Scientist: This site mixes acidic side chains, exposed backbone and hydrophobic patches. How does an antibody cover it without burying polar groups unpaired?

The target is a TOBE domain-containing protein from Aggregatibacter actinomycetemcomitans: MFNFIGLSNQLNVNLSAQGVTIDHCEGVFNIQPMPPAELLVQGKALLASRPSEIEFVNQGGIPGIVKRRSYLGEVIDYSVHIGDQELRVQKGRRDPLLNEGESCQIQFTKLHWYPAE

The starting antibody Fv is: VH: QVQLVQSGAEVKKPGASVKVSCRASGYTYGNNKISWVRQAPGQGLEWMGWIGRIGGHADYSQKLQGRVTMTTDTSTNTVYMELRTLQSDDTAVYYCARRLRWIDEDGNLRSREVWGQGTTVTVSS VL: DVVMTQSPLSLPVTLGQPASISCRSSQSLLLSYGINYLNWFQQGPGQSPRRLIYKASDRDSGVPDRFSGSGSGTDFTLKISRVEAEDVGVYYCMQSLQKPLTFGGGTKVEIK

The predicted pose of the binder on its target:
């Protein structure tokens, strides 16, 4: 049984010696942990992360725009656009609140690397 | 479950334009490109281009450059393909398609491509 | 543009028997990292196309294992180990290495 299509973020990235880039998103990013060596050779990868495993940071993150904010019980669910891609970020009531249209930066607290297609 | 639902059949005269919609139901993450492919009666498949659903960046087949425009409306989760200056050889079924990826219970990355039902466009005088 | 050539154009088969379809590209679809950007599609009568295979040999989720893809570089093969009635239709290869994406001319599989 599968059930991750609506629950896990999947971000397409480019990989190089300089770091990670994302189409239509400015910057070169240092994302830890580093992808496996075979993905570095391929130059592309898929980054998977759950909405609860992402943080909003003040600097040094991946830039995005908050497009939608929704309450899901005790959590706040954000739709964040990064270039041509969408990530969902879920934060609790104690976390800083972001408004729709606001620029943001994100970092992953946990992630998994997969081959690109 | 993700489905792509396209707008209904169209009958057009030469010189007119057609705009076909493709609406995604359900949430999907990952690859956000929507591809457009057409098929003339009794013929094979022809790639028309793709558009990024979120940012609206599109790439078109050189053959159609100048006559095709793809746009996106993220508020309705809909992508549009407009073909202008229609001629009889534009008569075809027009399909949209999208790749789905997910991580199964064993942690393996899975992939499946989803196609719309097709939209028949007939160009006749 | 990359030209994709399929053979045969028509393939009459007997239920339960194997079938094999060939696809040749006008230039290599193999990147230096070992990935072949070759896809296989199936289109039943009156139906939308359905992707069967990507990266030359990886099956789409939900595609039966009687379908298998092989080949590298410029020469690729789709095999159906035992043809079933639902397998009738037209099969297309497609390269996804460079724009424009291009399809082969199709192979019609029909039960004789």
């Amino acid at each position: 049984m599968f059930n991750f299509i609506g629950l896990s973020n999947q971000l397409n990235v480019n990989l190089s010696a300089q770091g990670v880039t994302i189409d239509h998103c400015e910057g070169v990013f240092n994302i830890q942990p580093m992808p496996p060596a075979e993905l570095l050779v391929q130059g592309k990868a898929l980054l998977a992360s759950r909405p609860s495993e992402i943080e909003f940071v003040n600097q040094g993150g991946i830039p995005g725009i908050v497009k939608r904010r929704s309450y899901l019980g005790e959590v706040i669910d954000y739709s964040v656009h990064i270039g041509d891609q969408e990530l969902r970020v879920q934060k609790g009531r104690r976390d800083p609140l972001l408004n729709e249209g606001e620029s943001c930066q994100i970092q992953f607290t946990k992630l998994h690397w997969y081959p690109a297609e | 479950q993700v489905q792509l639902v396209q707008s209904g059949a169209e009958v057009k005269k030469p010189g007119a334009s057609v705009k076909v919609s493709c609406r995604a139901s359900g949430y999907t993450y990952g690859n956000n490109k929507i591809s457009w492919v057409r098929q003339a009666p009794g013929q094979g498949l022809e790639w028309m281009g793709w558009i990024g659903r979120i940012g609206g960046h599109a790439d078109y087949s050189q053959k159609l450059q100048g006559r095709v425009t793809m746009t996106t409306d993220t508020s309705t989760n809909t992508v549009y393909m407009e073909l202008r200056t229609l001629q009889s050889d534009d008569t075809a079924v027009y399909y949209c398609a999208r790749r789905l990826r997910w991580i199964d219970e064993d942690g393996n990355l899975r992939s499946r491509e989803v196609w719309g039902q097709g939209t028949t466009v007939t160009v006749s005088s | 543009d990359v030209v994709m050539t399929q053979s045969p154009l028509s393939l009459p088969v007997t239920l339960g028997q194997p079938a094999s379809i060939s696809c040749r590209s006008s230039q290599s679809l193999l990147l230096s990292y070992g990935i072949n950007y070759l896809n296989w599609f199936q289109q039943g009568p009156g139906q939308s196309p359905r992707r069967l295979i990507y990266k030359a040999s990886d099956r789409d989720s939900g595609v039966p294992d009687r379908f298998s893809g092989s080949g590298s570089g410029t020469d690729f093969t789709l095999k159906i180990s035992r043809v079933e009635a639902e397998d009738v239709g037209v099969y297309y290869c497609m390269q996804s290495l460079q724009k424009p994406l291009t399809f082969g001319g199709g192979t019609k599989v029909e039960i004789k």

Colleague: All the structures and outcomes here are computed, not measured, and numbering runs sequentially along each chain. Initially, heavy-chain CDR-H2 meets target Asp84 and Glu86, CDR-H3 lies against target Leu46 and Tyr114, and both chains surround target Glu117. Each variant is compared with the parent, the best design so far.

Scientist: Should I worry about heavy-chain asparagine 108 to leucine with light-chain tyrosine 33 to histidine?

Colleague: No, predicted binding hardly changes, and the parent stays. Heavy-chain position 108 only grazes target Tyr114 either way. The smaller light-chain His33 keeps target Val41 but loses Gln42.

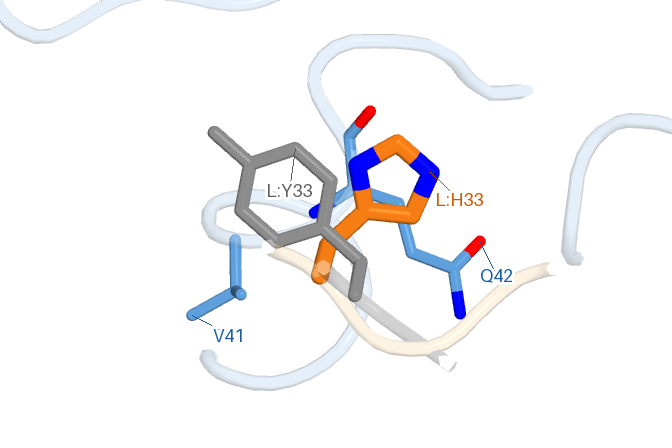
Light-chain tyrosine 33 to histidine beside target Val41 and Gln42, with the old side chain gray, the new orange and the target blue. Each close-up shows one of several predicted models, with close polar atoms joined by dashes; the text counts only contacts that most of the models share.

Scientist: After heavy-chain arginine 99 to leucine and light-chain tyrosine 54 to phenylalanine, how well is it predicted to bind?

Colleague: Probably better, and this becomes the parent. Both positions still touch target Glu117, although heavy-chain Leu99 gives up a salt bridge. With light-chain Arg51 and Lys55 nearby, that charge may be dispensable, but neither mutation is tested alone.

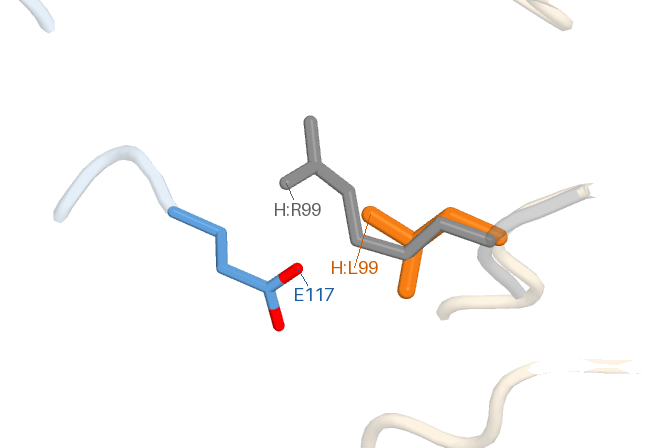
Heavy-chain arginine 99 to leucine beside target Glu117.

Scientist: What is expected from heavy-chain glycine 26 to alanine and glycine 107 to glutamate?

Colleague: Greatly diminished binding is predicted, with no dependable pose. In the parent, Gly26 makes no lasting contact, while the Gly107 backbone hydrogen-bonds to target Tyr114. Glutamate might crowd that spot or distort the loop.

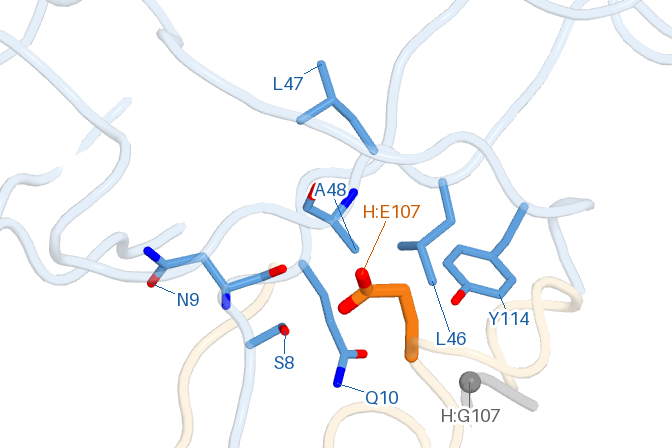
Heavy-chain glycine 107 to glutamate, overlaid on the parent's pose near target Leu46 and Tyr114.

Scientist: What follows from heavy-chain glycine 55 to leucine and leucine 109 to phenylalanine, plus light-chain tyrosine 33 to arginine?

Colleague: Predicted binding becomes far weaker, and the antibody's placement uncertain. The parent's heavy-chain Gly55 bonds to target Asp84 through its backbone, heavy-chain Leu109 rests on target Leu46 and Tyr114, and light-chain Tyr33 meets target Gln42. Added bulk or charge could disrupt any of these.

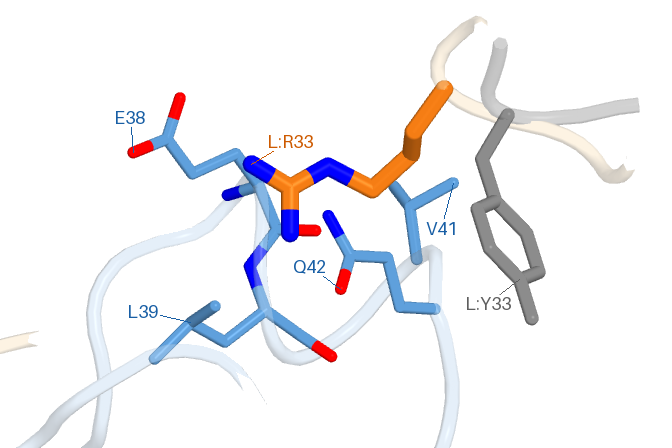
Light-chain tyrosine 33 to arginine, overlaid on the parent's pose near target Val41 and Gln42.

Scientist: Might heavy-chain glycine 30 to serine, histidine 57 to serine and arginine 101 to threonine wreck binding?

Colleague: Yes, it is predicted to worsen sharply, with no reliable pose. Gly30 only brushes the target, but His57 covers target His24 and Asp84, and Arg101 spans target Gln10, Leu46 and Pro115. Shorter replacements may not reach these partners.

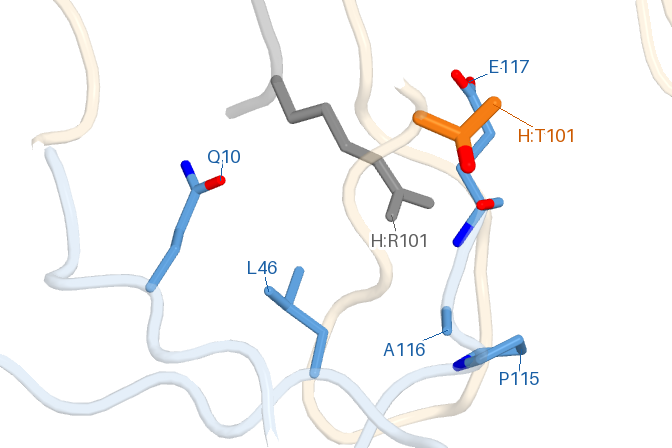
Heavy-chain arginine 101 to threonine, overlaid on the parent's pose near target Gln10, Leu46 and Pro115.

Scientist: How does it bind after heavy-chain isoleucine 54 to serine and tryptophan 102 to valine, with light-chain serine 96 to asparagine?

Colleague: It is predicted to bind better, so all three carry forward. Heavy-chain Ile54 lies across target His81 and Asp84 through Glu86; serine covers less but hydrogen-bonds to the Asp84 backbone. Heavy-chain Asn31 also gains bonds to the backbone of target Gln10 and Glu86. The other mutated positions have little or no contact before or after, so I suspect a closer polar fit around serine.

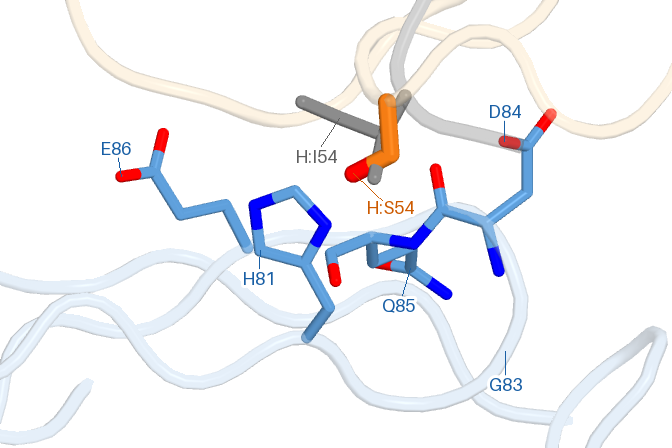
Heavy-chain isoleucine 54 to serine beside target His81, Asp84, Gln85 and Glu86.

Scientist: What should I expect from heavy-chain glycine 30 to lysine and arginine 101 to glutamate, with light-chain lysine 55 to glutamate?

Colleague: Much poorer binding is expected; no convincing pose emerges. Heavy-chain Gly30 is peripheral, whereas heavy-chain Arg101 and light-chain Lys55 bond to the backbone of target Pro115 and Ala116, respectively. Glutamate side chains cannot donate such bonds and may repel target Glu117.

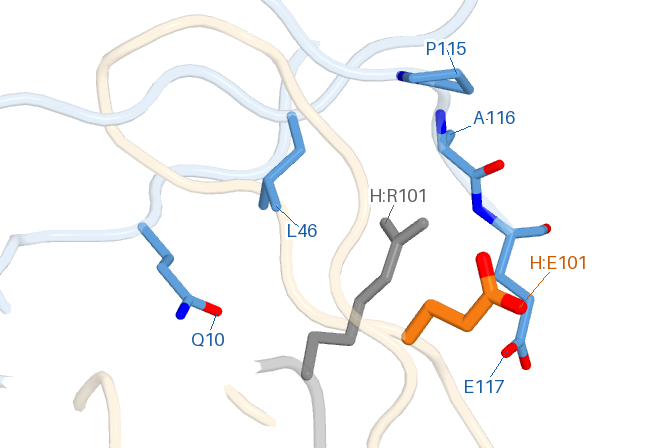
Heavy-chain arginine 101 to glutamate, overlaid on the parent's pose near target Pro115, Ala116 and Glu117.

Scientist: What consequence do heavy-chain tyrosine 29 to phenylalanine, heavy-chain serine 54 to proline and light-chain tyrosine 37 to tryptophan have?

Colleague: Modelled binding becomes much weaker. The new rings find contacts, heavy-chain Phe29 with target Leu7 and light-chain Trp37 with target Glu117. But proline, lacking a hydroxyl and backbone NH, loses serine's bonds to target Asp84, and heavy-chain Arg53 loses its salt bridge to target Glu86. Those losses plausibly outweigh the packing.

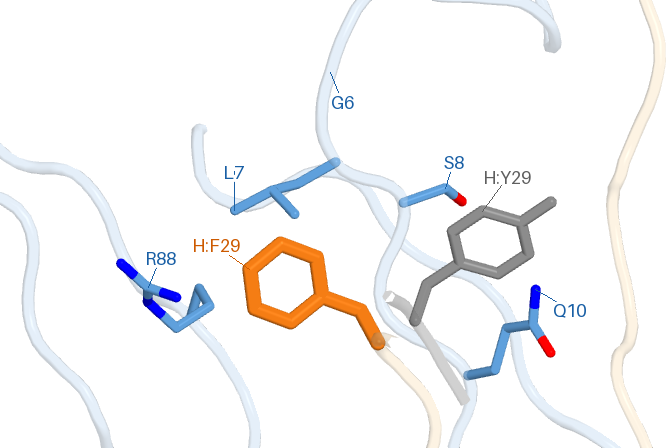
Heavy-chain tyrosine 29 to phenylalanine near target Leu7, Ser8 and Gln10.

Scientist: Should I worry about heavy-chain glycine 26 to alanine with glutamate 113 to phenylalanine?

Colleague: No, this is predicted to enhance binding, and it becomes the parent. Ala26 now touches target Asn3, and neighboring heavy-chain Tyr27 engages target Glu86 and Arg88. Position 113 stays off the target, so any effect there is presumably indirect. Alanine's acceptance here points toward Glu107 as the trouble in the earlier pairing.

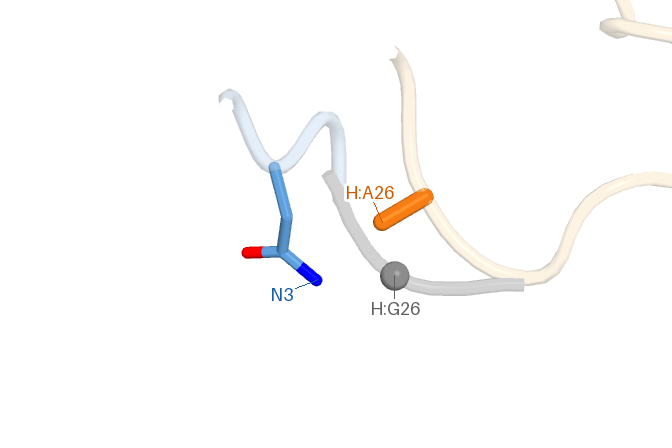
Heavy-chain glycine 26 to alanine beside target Asn3.

Scientist: How well is it expected to bind after heavy-chain arginine 53 to leucine, serine 54 to isoleucine and leucine 99 to arginine?

Colleague: Probably far less well. Leu53 leaves the target, abandoning a salt bridge to Glu86 and a backbone bond to Asp84. Ile54 keeps packing but loses serine's hydrogen bonds to target His81, Asp84 and Gln85. Arg99 regains its salt bridge to target Glu117, apparently without compensating.

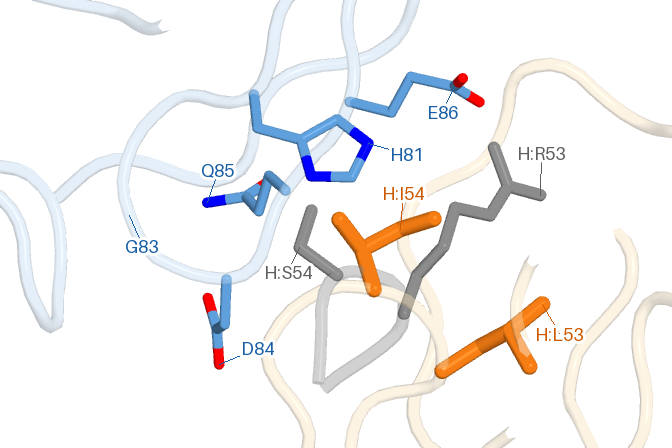
Heavy-chain arginine 53 to leucine and serine 54 to isoleucine near target His81, Asp84 and Glu86.

Scientist: What is the expected outcome of heavy-chain serine 54 to isoleucine with glycine 55 to lysine?

Colleague: Computed binding is greatly diminished. Lys55 adds contact with target Gly83 and Asp84, but Ile54 again lacks serine's bonds, and heavy-chain Tyr27 loses its bond to target Glu86. Extra bulk here may displace the neighboring loop.

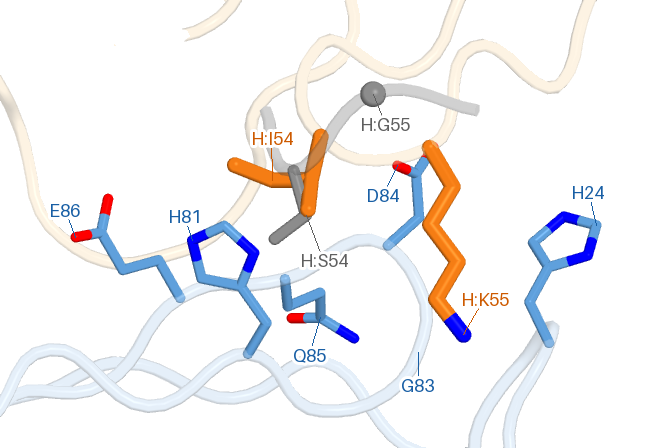
Heavy-chain serine 54 to isoleucine and glycine 55 to lysine near target His81, Gly83 and Asp84.

Scientist: What do heavy-chain glycine 30 to asparagine and light-chain phenylalanine 54 to isoleucine do?

Colleague: Predicted binding is essentially unchanged, so the parent stays. Heavy-chain Asn30 skims target Gln10 as glycine does. Light-chain Ile54 still sits against target Glu117, suggesting that an aromatic ring is optional there.

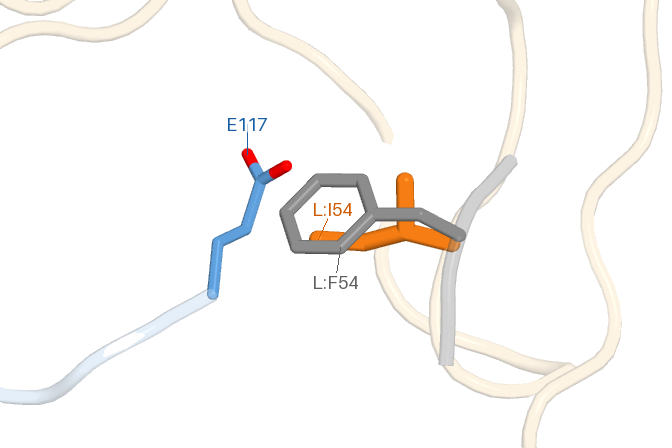
Light-chain phenylalanine 54 to isoleucine beside target Glu117.

Scientist: Could heavy-chain threonine 28 to tyrosine, asparagine 31 to valine and glycine 52 to arginine hurt binding?

Colleague: Yes, the predicted drop is large. Tyr28 keeps the contact with target Ile5, but Val31 loses asparagine's bonds to the backbone of target Gln10 and Glu86. Arg52 gains a salt bridge to target Asp84 while heavy-chain Lys33 loses one, so the added charge seems merely to swap partners.

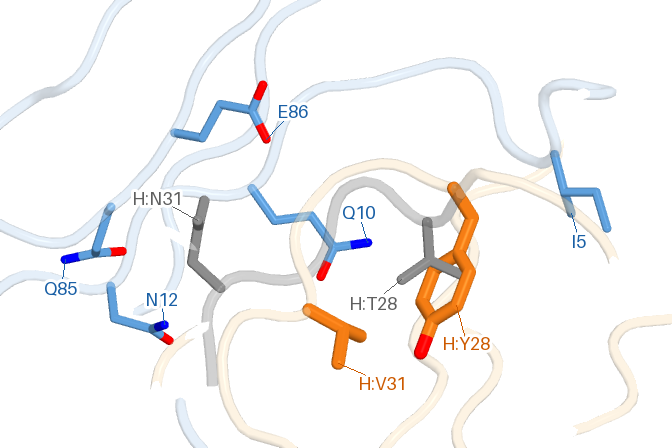
Heavy-chain threonine 28 to tyrosine and asparagine 31 to valine near target Ile5, Gln10 and Glu86.

Scientist: And after heavy-chain serine 54 to isoleucine with light-chain isoleucine 35 to leucine?

Colleague: It is predicted to bind less well. Light-chain Leu35 preserves contact with target Gln42. Heavy-chain Ile54 loses serine's hydrogen bonds, and heavy-chain Lys33 and Arg53 lose their bonds to target Asp84. With so conservative a companion mutation, this is the clearest hint that serine matters.

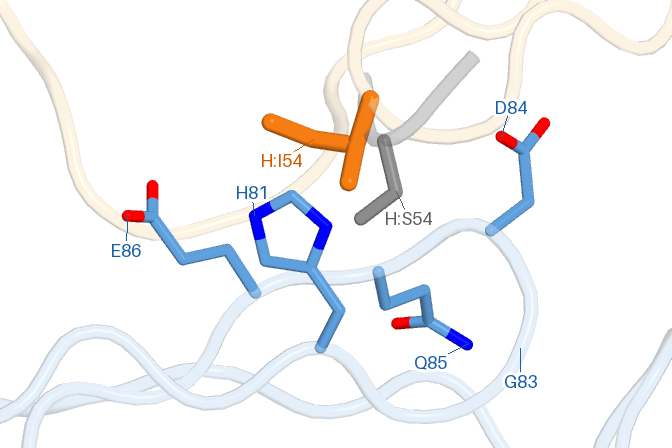
Heavy-chain serine 54 to isoleucine beside target His81, Asp84 and Gln85.

Scientist: What is expected from heavy-chain tyrosine 29 to arginine and glycine 30 to aspartate?

Colleague: Predicted binding is about the same, and the parent stays. Arg29 gives up some of tyrosine's broad packing and approaches the like-charged target Arg88, but hydrogen-bonds to the backbone of target Leu7. These effects may offset each other. Asp30 remains marginal, near target Gln10.

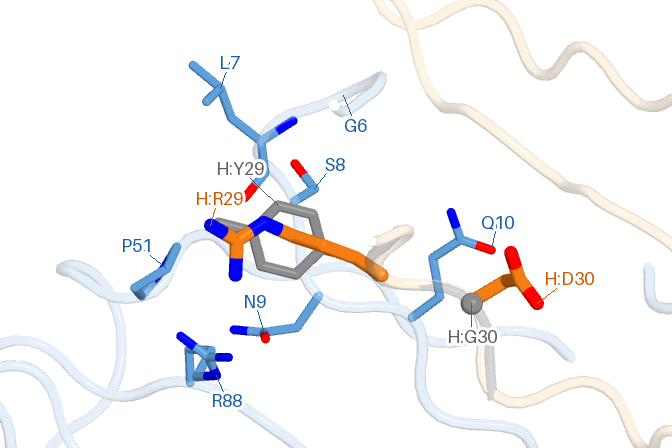
Heavy-chain tyrosine 29 to arginine and glycine 30 to aspartate near target Leu7, Gln10 and Arg88.

Scientist: What consequence do heavy-chain tyrosine 27 to asparagine, asparagine 31 to lysine and arginine 101 to lysine have?

Colleague: Predicted binding becomes far weaker, with no trustworthy pose. The parent's Tyr27 lies against target Phe2, Phe4 and Arg88, which asparagine is probably too small to cover. Asn31 and Arg101 bond to target backbone, and lysine may not reproduce either geometry. The blame cannot be separated.

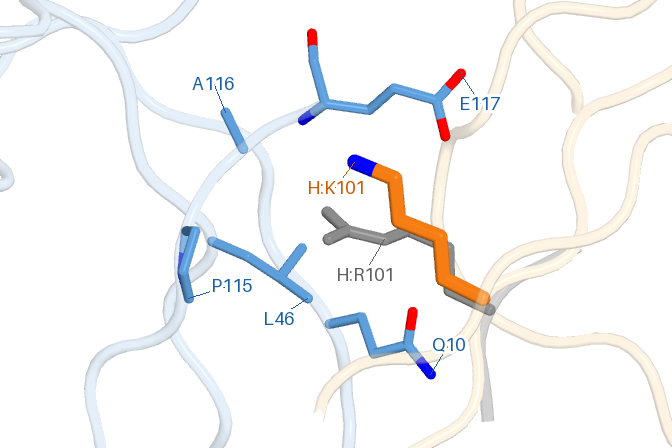
Heavy-chain arginine 101 to lysine, overlaid on the parent's pose near target Gln10 and Pro115.

Scientist: Which design comes out best, and what does this target want?

Colleague: The best carries heavy-chain Ala26, Ser54, Leu99, Val102 and Phe113 with light-chain Phe54 and Asn96. It is predicted to bind far better than the start, with a confidently modelled interface.

Its sequence is: VH: QVQLVQSGAEVKKPGASVKVSCRASAYTYGNNKISWVRQAPGQGLEWMGWIGRSGGHADYSQKLQGRVTMTTDTSTNTVYMELRTLQSDDTAVYYCARLLRVIDEDGNLRSRFVWGQGTTVTVSS VL: DVVMTQSPLSLPVTLGQPASISCRSSQSLLLSYGINYLNWFQQGPGQSPRRLIFKASDRDSGVPDRFSGSGSGTDFTLKISRVEAEDVGVYYCMQNLQKPLTFGGGTKVEIK

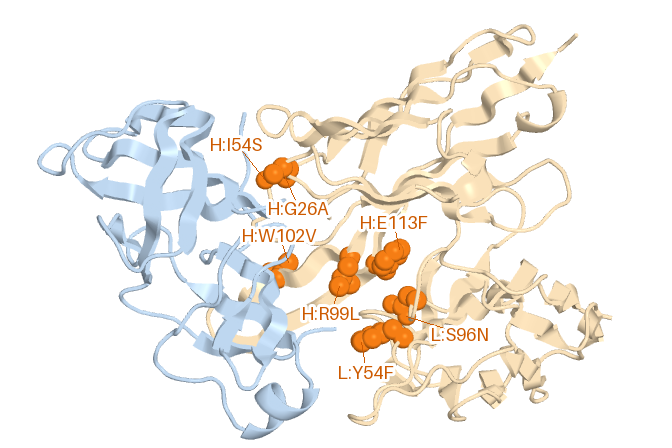
The final complex, with the target pale blue, the antibody pale orange and side chains that differ from the start as orange spheres.

Colleague: The predictions favor a close polar fit along target His81 and Asp84 through Glu86: small, hydrogen-bonding Ser54 and Asn31 in the heavy chain, with its Lys33 and Arg53 pairing the acids. They favor heavy-chain Tyr27 over the target's N-terminal phenylalanines, Arg101 reaching the backbone of target Pro115, and hydrophobic Ile103 and Leu109 against target Tyr114. Around target Glu117, light-chain Arg51 and Lys55 supply positive charge, while heavy-chain 99 and light-chain 54 can be nonpolar.

Heavy-chain positions 29 and 30 tolerate some change. Although the evidence comes from combined mutations, the predictions argue against isoleucine or proline at heavy-chain 54, enlarging heavy-chain Gly52, Gly55 or Gly107, replacing heavy-chain Arg101, and placing new acids beside target Glu117.